Student: The target is a lipocalin/cytosolic fatty-acid binding domain-containing protein from Noctuidae, and its site consists of strands and adjoining loops.

Target sequence: MAFFGKEYKFEKQENFEDFVNALGLTPEQTQGYLTYTPTLKFTQDGDSYTMTTITPKTKSEVTFKSGVEFDDNNANRHCKTTYTVAGDTITQVQKYDDGNSLTITRKFSGNEMVVTLATSKWDGVARRYYKA

Starting nanobody: QVQLQESGGGLVQAGGSLRLSCTTSGFTFGRSVDSWFRQAPGEEREFVGAISTRSGSTDYADSVKGRFTISRDNAKNTFYLQMNSLKTEDTAVYYCAKAWYASDLRSVARRRYWGQGTQVTVSS

How do they meet?

Tutor: All structures and binding outcomes here are computed, not measured. With each chain numbered sequentially, binder R110 and R112 in CDR3 and framework W114 pair backbone to backbone with target T63, E61 and K59. Each step alters the template, the best design so far.

Student: What does R111→N in CDR3 do?

Tutor: It is predicted to bind much more weakly. Arginine hydrogen-bonds to target S60, lies against V62 and forms a salt bridge with D72. Asparagine, probably too short and lacking the charge, yields no reliable pose.

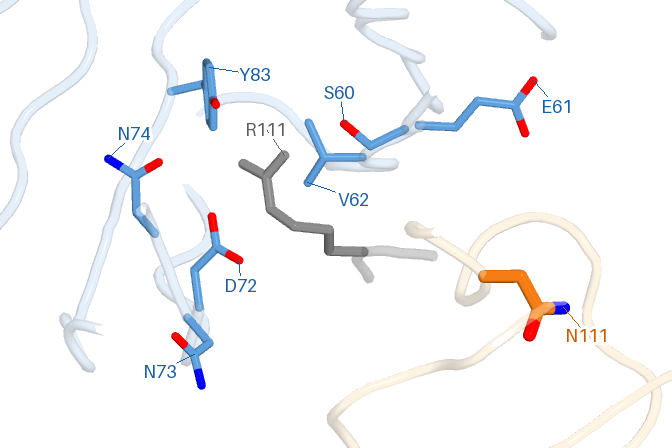
R111→N is overlaid on the template's pose near target S60, V62 and D72, with the old side chain gray, the new orange and target residues blue. Dashes in these pictures mark polar contacts in a single prediction; the text goes by what most predictions agree on, which may be fewer bonds.

Student: And A109→G in CDR3?

Tutor: Predicted binding tightens, making this the template. Neither residue steadily touches the target, and binder Q3 loses contact with target K57. Glycine may let the loop bend more easily, but the contacts don't explain the gain.

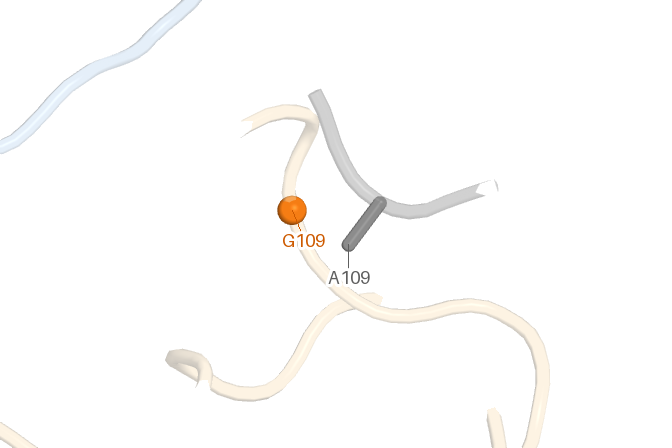
A109→G is shown with no target residue close enough to draw.

Student: What about Y113→R in CDR3?

Tutor: The variant is predicted to bind more weakly. Both residues rest against target S60, but binder V2 loses its hydrogen bond to target T58 and binder R111 its packing on target D72, while binder F27 gains contact with target N76. A ring may fit here better than another positive charge.

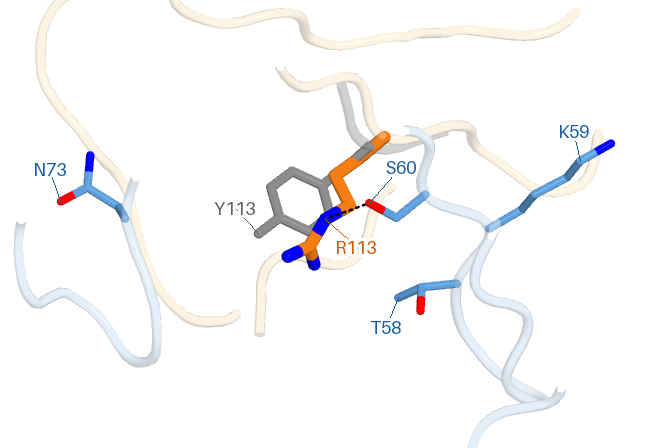
Y113→R is shown near target T58, K59, S60 and N73.

Student: Suppose F29→L in CDR1 comes with R112→N in CDR3?

Tutor: The pair is predicted to bind more tightly and is carried forward. Leucine keeps phenylalanine's contact with target N73 and adds packing and a backbone hydrogen bond to N76. Asparagine preserves the backbone pairing with target E61. Binder R110 gains a hydrogen bond to target D71's backbone, though the V2 and R111 contacts lost in the previous step go here too.

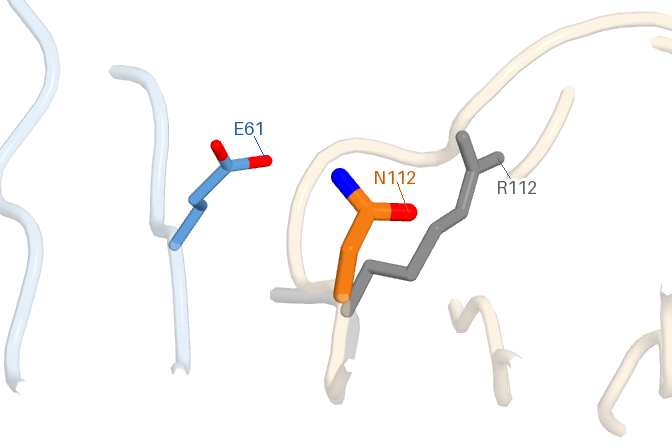
R112→N is shown beside target E61.

Student: How do R111→Y and Y113→L fare?

Tutor: Much weaker binding is predicted, with no dependable pose. Tyrosine cannot replace arginine's salt bridge to target D72. Binder Y113 touches target T58 and S60 and hydrogen-bonds to N73's backbone, a bond leucine's side chain cannot make. Either loss could matter.

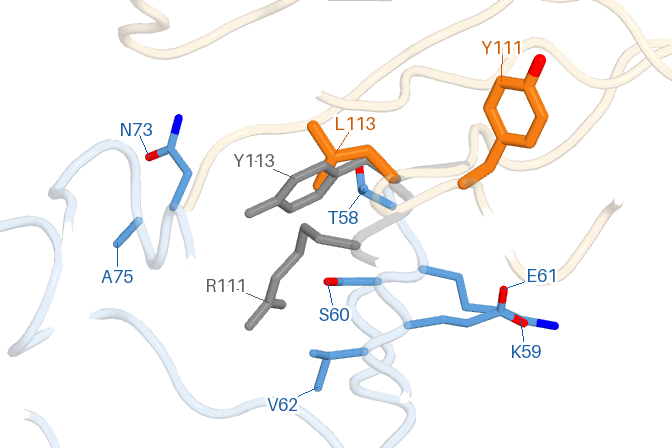
R111→Y and Y113→L are overlaid on the template's pose near target T58, S60, V62 and N73.

Student: And N112→R alone?

Tutor: This reversal is predicted to bind more weakly. Backbone pairing with target E61 persists, but binder R110 loses its bond to target D71, and binder Y101 its packing on target D72. Gains by binder V2 and W100 apparently don't compensate, so asparagine may help through its neighbours.

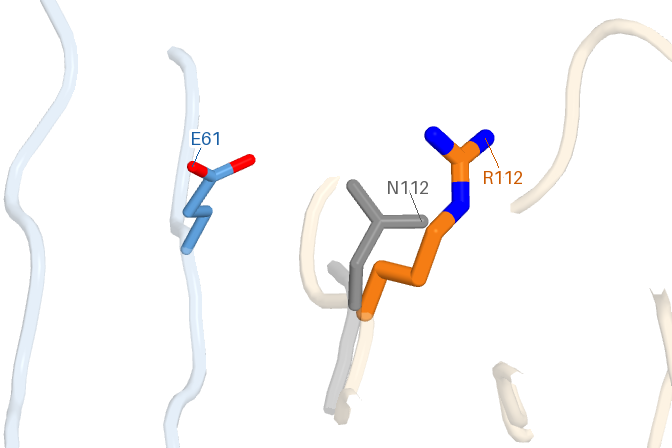
N112→R is shown beside target E61.

Student: What happens with W100→S in CDR3?

Tutor: Predicted binding is far weaker, and the nanobody has no reliable placement. Tryptophan only grazes target N73, which hardly explains this; its bulk may support the loop in this template.

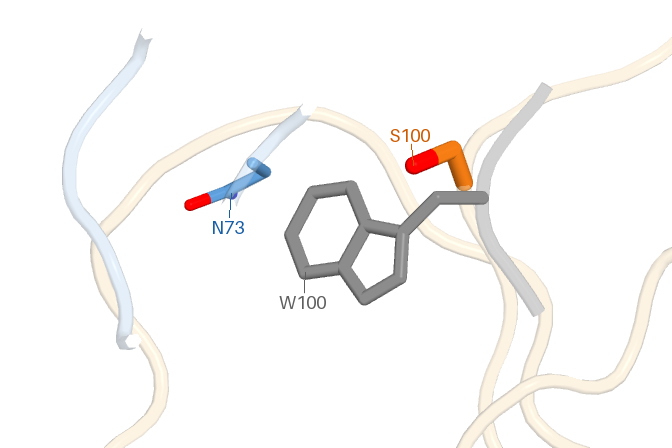
W100→S is overlaid on the template's pose near target N73.

Student: And F27→Y with T28→S in CDR1?

Tutor: They are predicted to bind much more weakly. Both old residues brush target N76; tyrosine now rests against it, while serine makes no lasting contact. Binder G26 loses its backbone hydrogen bond to target N76, binder Y101 its packing on target D72, and binder R110 its bond to target D71. Both loops may shift, though neither change is isolated.

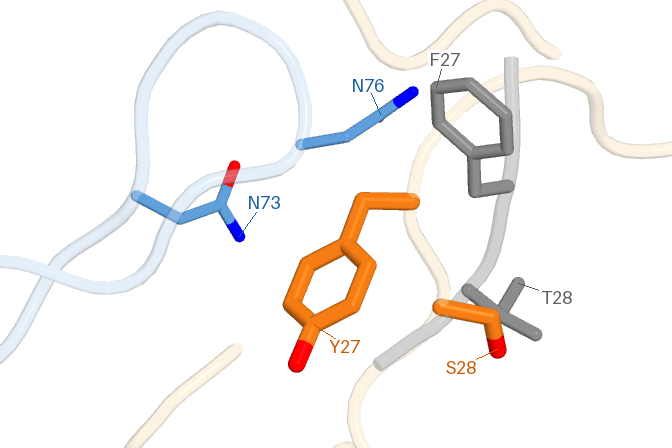
F27→Y and T28→S are shown near target N73 and N76.

Student: What about A99→D, W100→S, R110→K and N112→R, all in CDR3?

Tutor: This combination is predicted to bind more tightly and becomes the template. Position 99 has no steady contact either way, and serine grazes target D72 instead of N73. Lysine keeps the backbone pairing with target T63 but gives up arginine's packing on T63 and F70 and its bond to D71. Position 112 still pairs with target E61. Binder Y101 gains packing on target H78, and binder R111 on target D72. W100→S and N112→R each hurt alone, so their effects seem to depend on the surrounding loop.

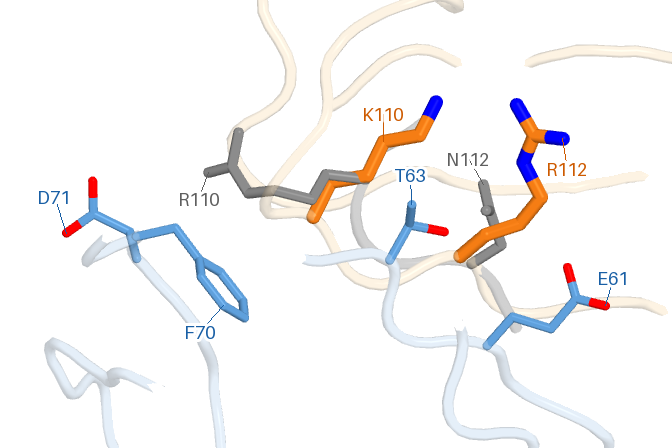
R110→K and N112→R are shown near target E61, T63, F70 and D71.

Student: And Y101→N, G109→I, K110→W and R111→N?

Tutor: The prediction is much weaker binding, without a trustworthy pose. In the template, binder Y101 lies against target D71, D72, N73 and H78, while binder G109 and K110 pair with target T63's backbone. Losing the ring, crowding that pairing or removing arginine's salt bridge could each contribute.

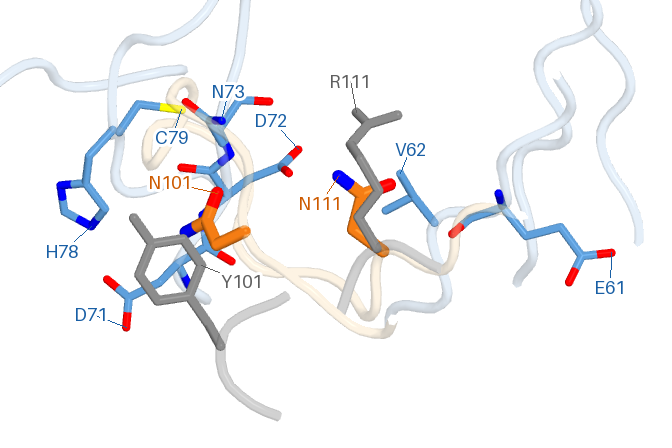
R111→N and Y101→N are overlaid on the template's pose near target V62, D71, D72, N73 and H78.

Student: What follows from L29→F, D99→N and K110→R, plus S57→R in CDR2?

Tutor: Binding is expected to be far weaker. Phenylalanine firms up leucine's light contact with target N73, binder R110 adds packing on target F70, and binder positions 57 and 99 still lack steady contacts. Binder R45 now approaches the like-charged target K59. Added positive charge may be unfavorable, but the cause is unresolved.

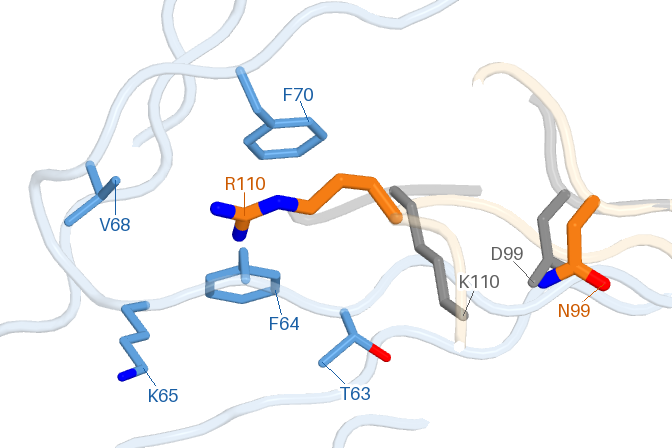
K110→R and D99→N are shown with target T63, F64, K65 and F70.

Student: How about R112→Y?

Tutor: It is predicted to bind much more weakly, with no settled pose. Arginine pairs with target E61 through its backbone, as asparagine does, so the contacts don't explain this. A bulky ring may disturb the pairing.

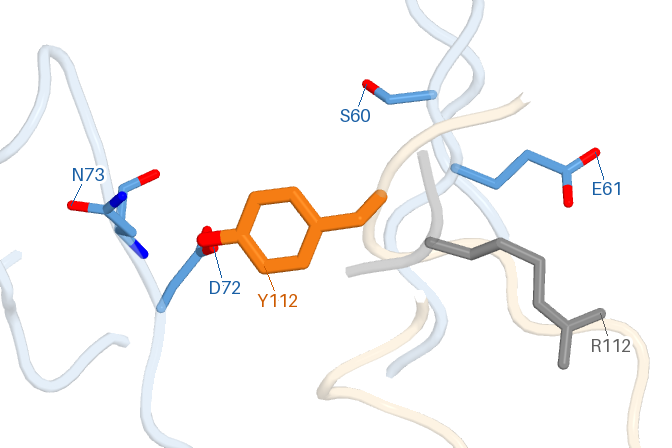
R112→Y is overlaid on the template's pose near target S60, E61, D72 and N73.

Student: And R31→G in CDR1?

Tutor: Modelled binding weakens sharply. Neither residue steadily touches the target, so contacts offer no explanation. Glycine might loosen CDR1.

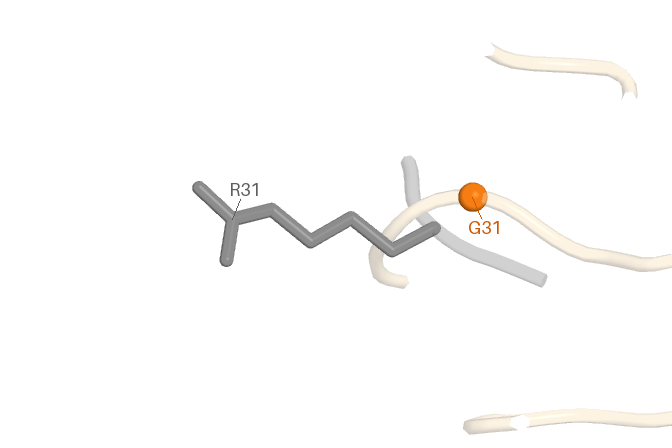
R31→G is shown with no target residue close enough to draw.

Student: What do Y101→F and R111→N do together?

Tutor: They are predicted to bind far more weakly, and no reliable pose emerges. Phenylalanine retains the ring that meets target D71 through N73 and H78, but lacks the hydroxyl. Removing the salt bridge to target D72 may suffice, since R111→N alone hurts the starting design.

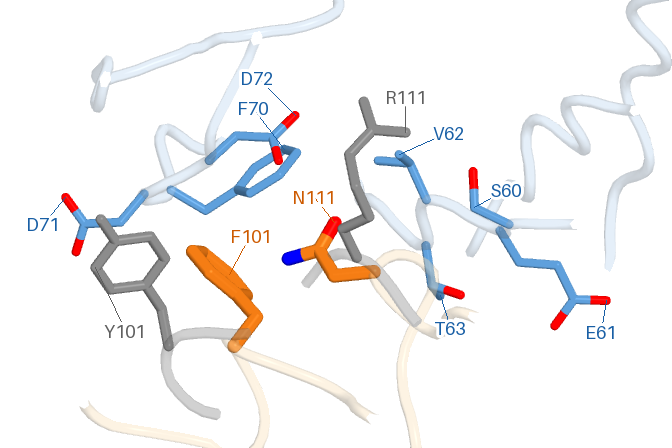
Y101→F and R111→N are overlaid on the template's pose near target S60, V62, D71 and D72.

Student: And R111→S with R112→Y?

Tutor: Much weaker binding is predicted, with the placement uncertain. Serine cannot form arginine's salt bridge to target D72, and tyrosine opposite target E61 is already unfavorable alone. Both may contribute.

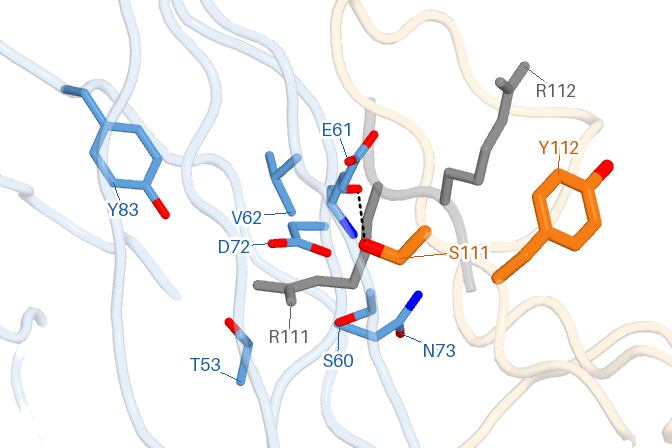
R111→S and R112→Y are shown near target S60, E61, V62 and D72.

Student: Which design is best overall?

Tutor: The template carrying F29→L, A99→D, W100→S, A109→G and R110→K, with R112 restored. It is predicted to bind much more tightly than the start, with a confidently modelled interface.

Its sequence: QVQLQESGGGLVQAGGSLRLSCTTSGFTLGRSVDSWFRQAPGEEREFVGAISTRSGSTDYADSVKGRFTISRDNAKNTFYLQMNSLKTEDTAVYYCAKDSYASDLRSVGKRRYWGQGTQVTVSS

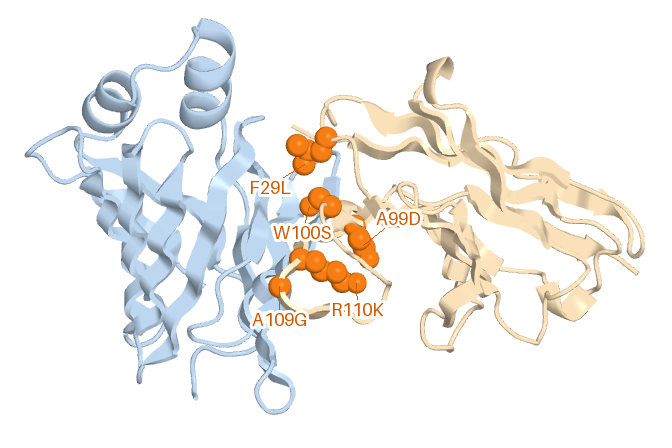
The whole final complex shows the target in pale blue and the binder in pale orange, with side chains differing from the start as orange spheres.

Student: So what does this target want from a binder?

Tutor: The predictions favor backbone pairing from binder G109, K110, R112 and W114 to target T63, E61 and K59, with binder V108 against target T63 through K65. They favor a long, positive arginine at 111 reaching target D72, and tyrosines at 101, against target D71 through N73 and H78, and at 113, against target S60, though Y101 is never changed alone.

They disfavor replacing binder R111, or placing tyrosine at 112, arginine at 113 or glycine at 31. Serine at 100 is favored only alongside other changes, so even residues with little target contact need judging in the context of their loop.